The target is a DUF5615 domain-containing protein from Pseudomonadota: MTESSRPAWLLDENFPEPAVAHLRASGWDVLAISDTHAALDDADVLSLALDEHRWLATFDRDFGDLIFHQKLPPPPLTLLLRVTSYGPEEPAQWIEQLFDQGQLHLGCFHIFDGRTVRRRPQVRVLG

The starting design is a helical minibinder of 69 residues: SREEYMRKFREALAEMTGEELRVLGEYIDIVRNHPEEVDEFEEIESFKALYKRYRRYMQYIAYYIKLLQ

Predicted structure:
Amino acid sequence: MTESSRPAWLLDENFPEPAVAHLRASGWDVLAISDTHAALDDADVLSLALDEHRWLATFDRDFGDLIFHQKLPPPPLTLLLRVTSYGPEEPAQWIEQLFDQGQLHLGCFHIFDGRTVRRRPQVRVLG
Amino acid sequence: SREEYMRKFREALAEMTGEELRVLGEYIDIVRNHPEEVDEFEEIESFKALYKRYRRYMQYIAYYIKLLQ
Repeated sequence: MTESSRPAWLLDENFPEPAVAHLRASGWDVLAISDTHAALDDADVLSLALDEHRWLATFDRDFGDLIFHQKLPPPPLTLLLRVTSYGPEEPAQWIEQLFDQGQLHLGCFHIFDGRTVRRRPQVRVLG
Repeated sequence: SREEYMRKFREALAEMTGEELRVLGEYIDIVRNHPEEVDEFEEIESFKALYKRYRRYMQYIAYYIKLLQ
């Protein structure tokens, strides 16, 4: 029996501790870079998310450049949170709401602005 | 807690140079008063440098901005 009908997440270093705790208390499998105190650069974060089959959630716009322009191998899903004002638990609430509403599509890069989400495929389809 | 978040915000300010503080102040003003300009401002190299250097503090800055609203 797997507890993961839900995806596992990797949360970059900007995620508030209360948001990390919220997701874990709700039963999500979460790896938070903030817990490790490791100084991983963005490429290392991408590689870790891919290697561990984790969906990546981040506030850092640089991941778009890494995936689309530098063409680094993407994780199964990327969620970019482009919100400039929020309380400590809101990022967890956004993740849960977007997931529960079916807004997070495997293979896509998502941009959430606080109200709506836009998405585009990360993987180039050849053929 | 609010007190912890404000302490961390002040800690970030204490580490910033005068130039970094001016860039942050401009960012906060744009987020509050000209939100339609936020996307453009975030592409400016001085802001990108600020964000990268103070990445771990950005959650506290976002909280401070929320308190101003």

The target site has an acidic patch (Glu13, Asp42, Asp60, Asp62), a basic pair (Arg61, Arg82), and loop surfaces running from Asn14 to Pro16 and from Thr84 to Pro88. The binder's fourth helix spans the acidic patch and both loops, while its third faces the arginines. All structures and outcomes here are computed predictions, untested by experiment.

Engineered into the starting design, p.Tyr5Ile, p.Val31Ser, p.Glu42Tyr and p.Glu43Gln greatly loosen predicted binding. The binder gives up glutamates that pair with the target's arginines and shrinks side chains resting on target Pro88 and Thr84. No reliable pose emerges, and the starting design remains the running best.

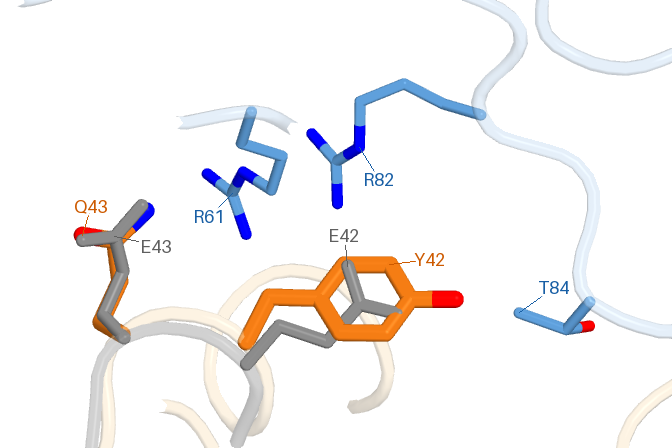
Edits p.Glu42Tyr and p.Glu43Gln are laid onto the earlier pose, with old side chains gray, new ones orange, and target Arg61, Arg82 and Thr84 blue. These views use one predicted model apiece and draw its polar contacts as dashes; the discussion ignores those that don't recur across predictions.

Predicted affinity following p.Glu42Gln and p.Gln59Met turns out higher. Binder residue 42 trades its salt bridges for a hydrogen bond to target Arg61, still lying against it. In the fourth helix, Met59 reaches target Asn14 and Phe15 as well as Pro16, so broader packing may contribute. Both edits are carried forward.

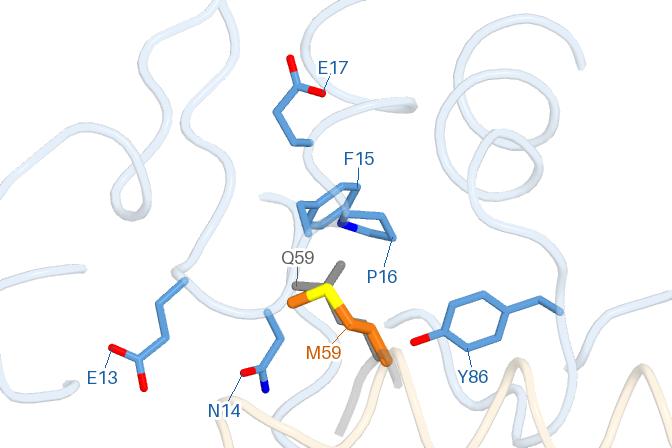
Edit p.Gln59Met with target Glu13 to Glu17 and Tyr86.

In the p.Tyr51Glu and p.Ile65Asn variant, modelled recognition is far poorer than in the running best. Binder Tyr51 hydrogen-bonds to target Asn14 and the Phe59 backbone and lies against Asp60, which might repel a glutamate. Binder Ile65's packing on target Ser85 is also at stake.

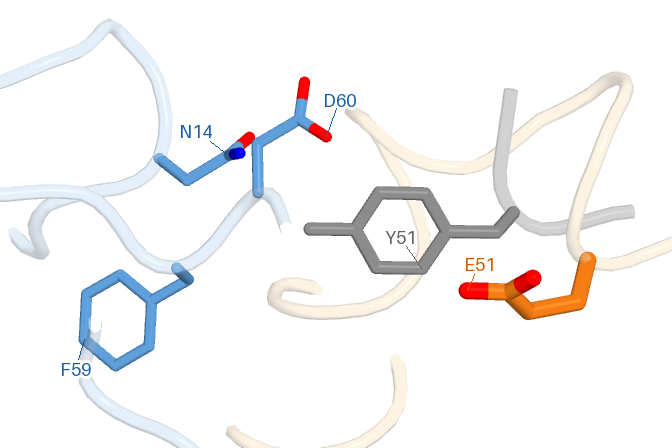
Edit p.Tyr51Glu with target Asn14, Phe59 and Asp60.

When you put p.Tyr5Leu, p.Arg55Thr, p.Ala62Ile and p.Lys66His into the binder, predicted affinity falls sharply. Threonine cannot reproduce Arg55's salt bridges to target Asp42 and Asp60, and histidine is a poor substitute for lysine opposite target Glu90. Isoleucine may also crowd the backbone hydrogen bond between binder Ala62 and target Tyr86.

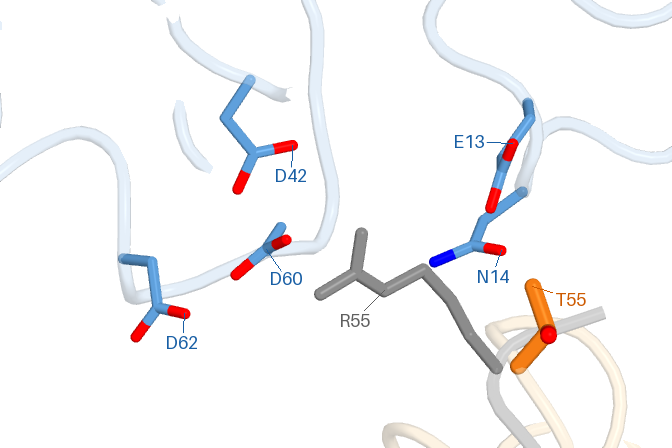
Edit p.Arg55Thr on the earlier pose, with target Glu13, Asp42 and Asp60.

Under p.Tyr27Gly, p.Tyr63Ser and p.Lys66Met, computed affinity goes far down. The binder loses the ring covering target Gly87 and Pro88 and the charge paired with Glu90. Binder Tyr27 only grazes target Thr84, but glycine there could destabilize the second helix.

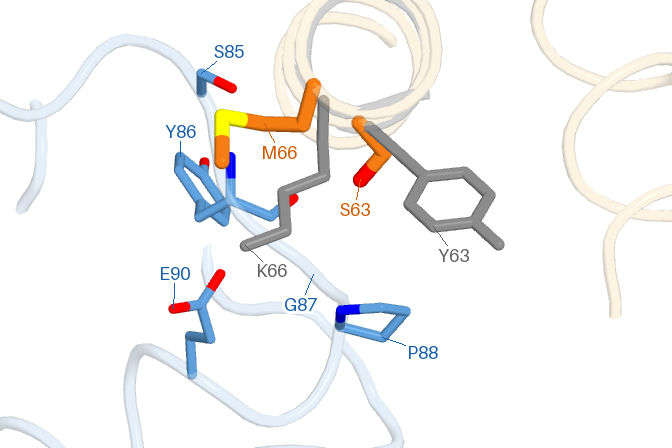
Edits p.Lys66Met and p.Tyr63Ser on the earlier pose, with target Ser85 to Pro88 and Glu90.

With p.Tyr5Leu and p.Gln42His, binding drops steeply, per the model. Leucine may not reach target Pro88 as tyrosine does, and histidine may not keep glutamine's hydrogen bond to target Arg61. Without a dependable pose, the cause stays open.

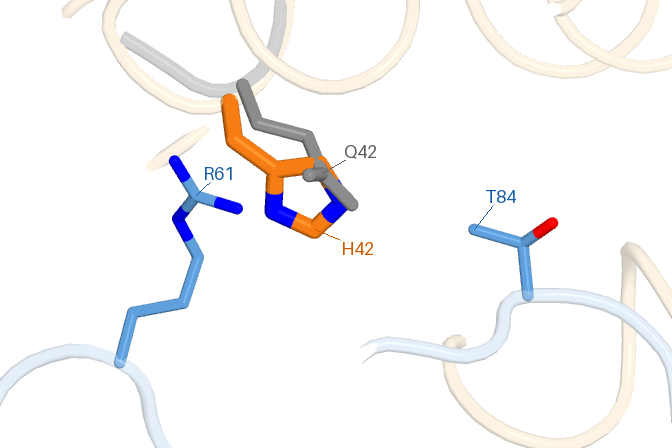
Edit p.Gln42His on the earlier pose, with target Arg61 and Thr84.

Engineered into the running best, p.Tyr51Thr and p.Ile65Arg loosen predicted binding severely. Threonine keeps a hydroxyl but is probably too short to fill the ring's place beside target Asn14, Phe59 and Asp60. Arginine meanwhile puts a long, charged chain where compact isoleucine meets target Ser85.

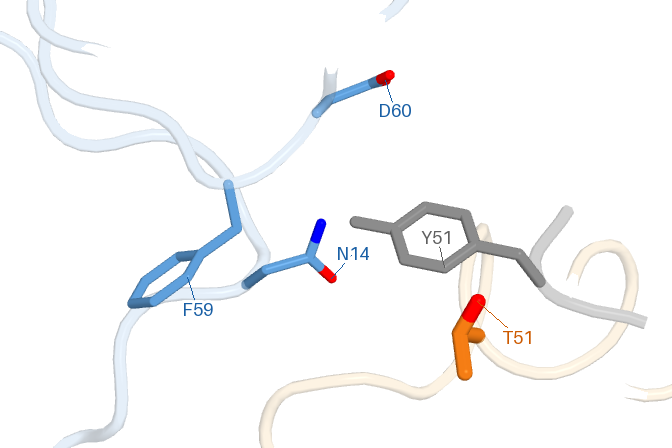
Edit p.Tyr51Thr with target Asn14, Phe59 and Asp60.

Modelled affinity following p.Tyr5Ala, p.Asp39Leu and p.Tyr63Lys turns out much lower. Both binder tyrosines flanking target Pro88 disappear, and leucine cannot replace Asp39's salt bridges to target Arg61 and Arg82.

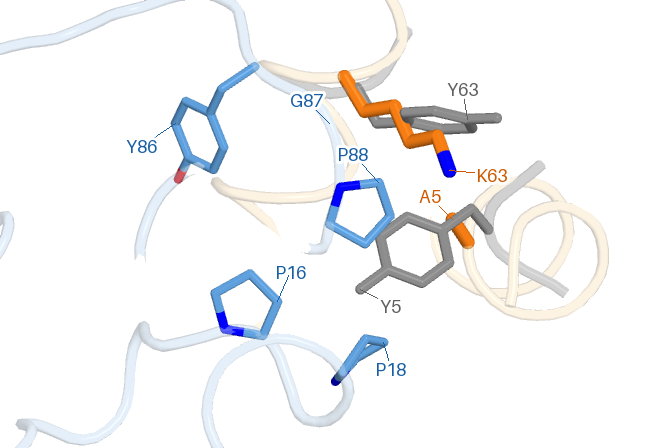
Edits p.Tyr5Ala and p.Tyr63Lys on the earlier pose, with target Pro16, Pro18 and Pro88.

In the p.Gln42Trp variant, predicted recognition is improved over the running best. Tryptophan lies against target Arg61 without glutamine's hydrogen bond, and binder Glu43 loses its salt bridge to that arginine. A broad, electron-rich indole suits an arginine side chain, and this packing plausibly outweighs the lost polar contacts. Made alone, the edit earns the credit and is kept.

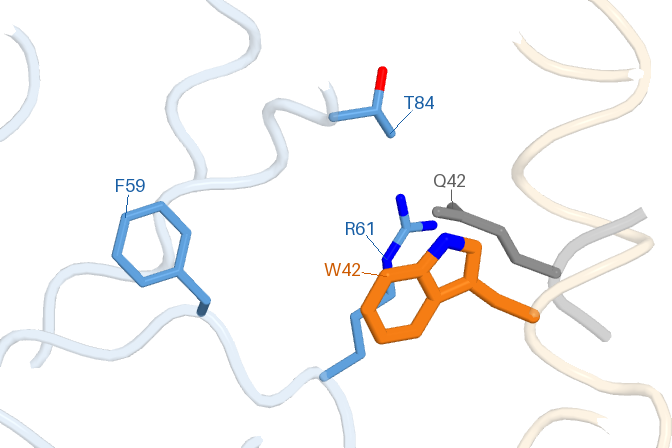
Edit p.Gln42Trp with target Phe59, Arg61 and Thr84.

When you put p.Tyr27Leu, p.Tyr63Val and p.Gln69Asn into the binder, expected affinity falls a long way. Valine offers target Pro88 less surface than tyrosine and is less at home in a helix. Shortening the binder's last residue may also break its hydrogen bond to target Ser85.

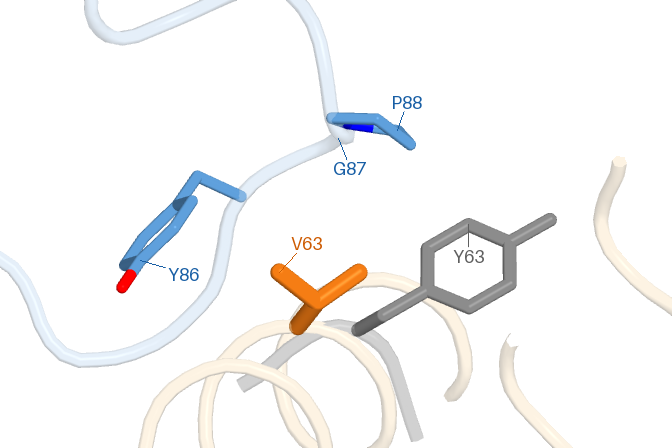
Edit p.Tyr63Val on the earlier pose, with target Tyr86, Gly87 and Pro88.

Under p.Tyr5Leu, p.Tyr27Arg, p.Val31Ile and p.Arg56Lys, predicted affinity goes down sharply. Binder Tyr27 and Arg56 hardly reach the target, and isoleucine is a modest change against target Thr84. Suspicion therefore falls on losing Tyr5's ring from target Pro88, though that edit is not isolated.

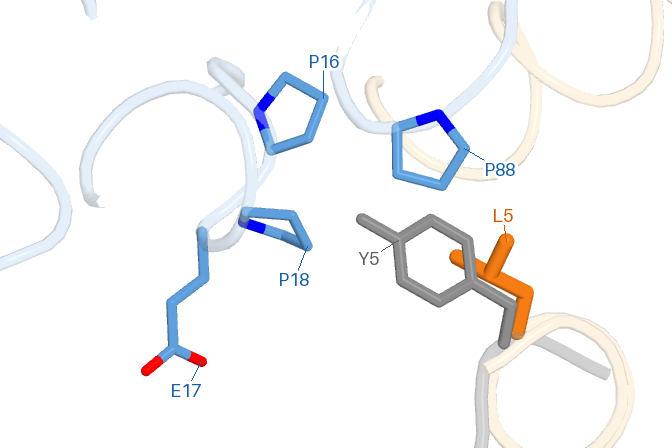
Edit p.Tyr5Leu on the earlier pose, with target Pro16 to Pro18 and Pro88.

With p.Tyr51Ser and p.Ile65Leu, modelled binding drops heavily. Leucine preserves hydrophobic character beside target Ser85, whereas serine removes the ring that rests on target Asp60 and holds a hydroxyl out to Asn14. The serine seems the likelier cause.

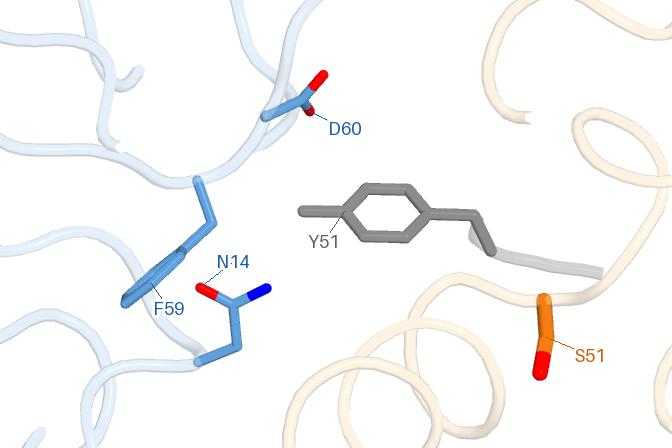
Edit p.Tyr51Ser on the earlier pose, with target Asn14, Phe59 and Asp60.

Engineered into the running best, p.Val31Arg, p.Arg55Gln and p.Met58Phe greatly weaken computed binding. Neutral glutamine forfeits the salt bridges to target Asp42 and Asp60. The other edits add bulk near target Thr84 and Tyr86, and no trustworthy pose shows whether it fits.

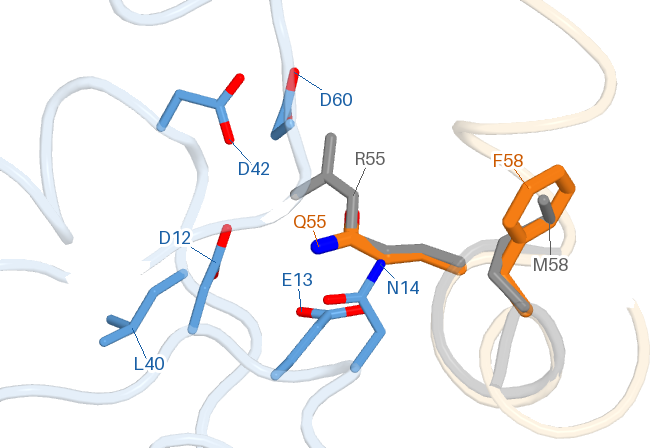
Edits p.Arg55Gln and p.Met58Phe on the earlier pose, with target Glu13, Asn14, Asp42 and Asp60.

Predicted affinity following p.Tyr5Met, p.Ala62Met and p.Lys66Leu turns out far lower. The ring on target Pro88 and the salt bridge to Glu90 are both removed, and methionine may be too large for alanine's place against target Tyr86.

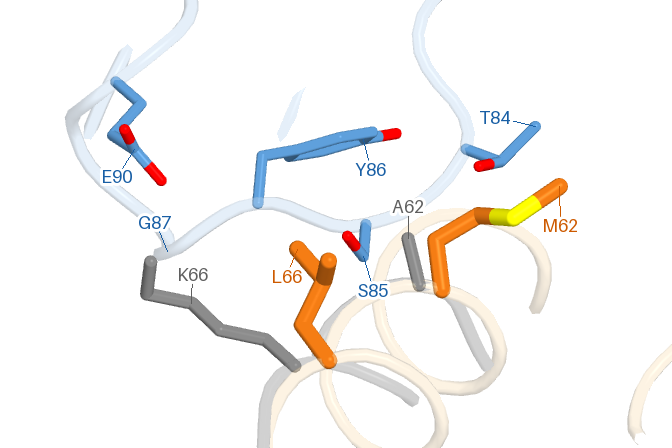
Edits p.Lys66Leu and p.Ala62Met on the earlier pose, with target Thr84 to Gly87 and Glu90.

In the p.Tyr5Gln, p.Asp39His, p.Met58Ile and p.Tyr63Arg variant, modelled recognition is much poorer than in the running best. Flexible polar chains replace the rings around target Pro88, and histidine offers no negative charge to target Arg61 and Arg82.

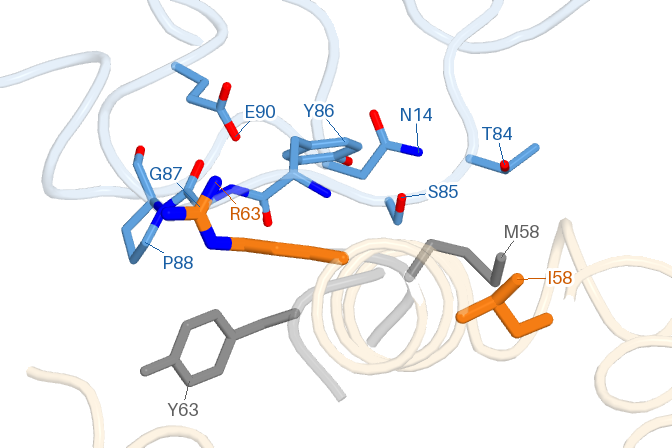
Edits p.Tyr63Arg and p.Met58Ile on the earlier pose, with target Asn14, Tyr86 and Pro88.

When you put p.Glu26Lys, p.Lys48Arg, p.Met58Trp and p.Met59Gln into the binder, predicted affinity rises. In the fourth helix, Arg48 forms a salt bridge to target Asp62, whereas lysine has no lasting contact. Binder Lys26 makes no steady contact, Trp58 only brushes target Tyr86, and the restored Gln59 packs against target Pro16 alone. The new salt bridge is a plausible source of the gain, though unproven. All four edits are carried forward.

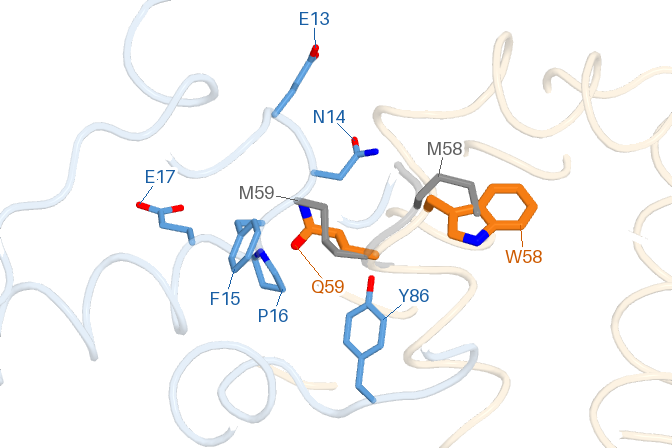
Edits p.Met59Gln and p.Met58Trp with target Glu13 to Glu17 and Tyr86.

Under p.Leu13Val, p.Tyr51Phe and p.Ile61Phe, computed affinity goes up. Binder Phe51 gives up the hydrogen bond to target Asn14 and nestles against Asn14, Phe59 and Asp60, suggesting that the ring matters more than its hydroxyl. New salt bridges join binder Lys52 to target Asp42 and Asp60, and binder Arg56 to target Glu13. Binder Val13 and Phe61 have no persistent target contact but might adjust helix packing, so no single edit takes the credit. All three are kept.

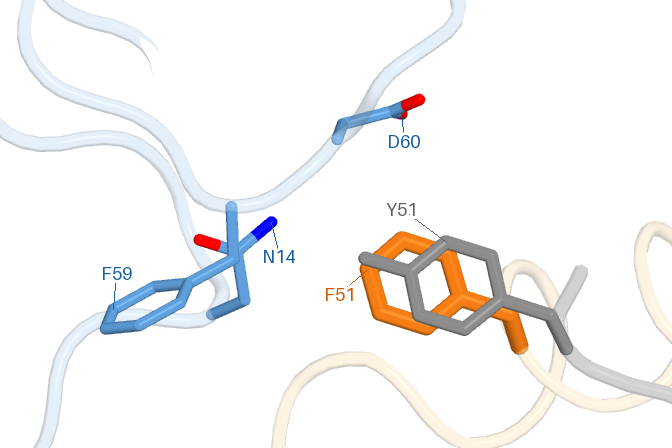
Edit p.Tyr51Phe with target Asn14, Phe59 and Asp60.

This variant is the best overall, with a confidently modelled interface and predicted binding far better than at the start: SREEYMRKFREAVAEMTGEELRVLGKYIDIVRNHPEEVDEFWEIESFRALFKRYRRYWQYFAYYIKLLQ

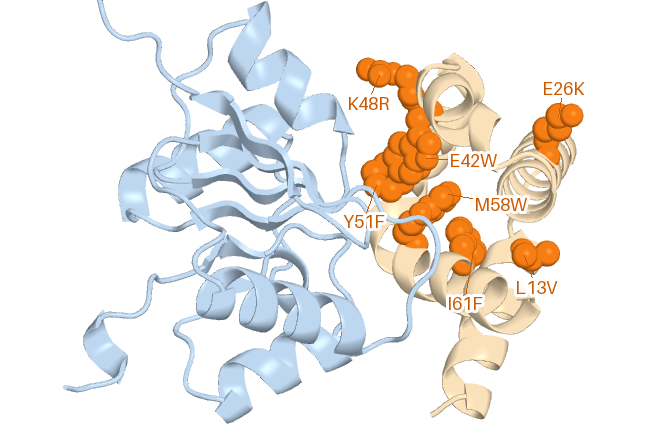
The final complex, with the target pale blue, the binder pale orange, and side chains that differ from the start as orange spheres.

The predictions favor a binder that matches the target's charges patch by patch. Basic side chains at binder positions 48, 52, 55 and 56 serve the acidic patch, Lys66 meets target Glu90, and Asp39 answers the target's arginine pair. They also favor aromatic packing: tryptophan at 42 against target Arg61, phenylalanine at 51 beside target Asn14, Phe59 and Asp60, and tyrosines at 5 and 63 around target Pro88. Binder Val31, Ile65, Gln69 and a small Ala62 line the target loop from Thr84 to Tyr86, while glutamine or methionine at 59 covers target Pro16.

The changes to avoid are removing the rings at binder positions 5, 51 and 63, neutralizing 39, 55 or 66, and enlarging 62. Only the tryptophan at 42 is supported by a lone edit; the other preferences are inferred from modelled contacts and from edits made together.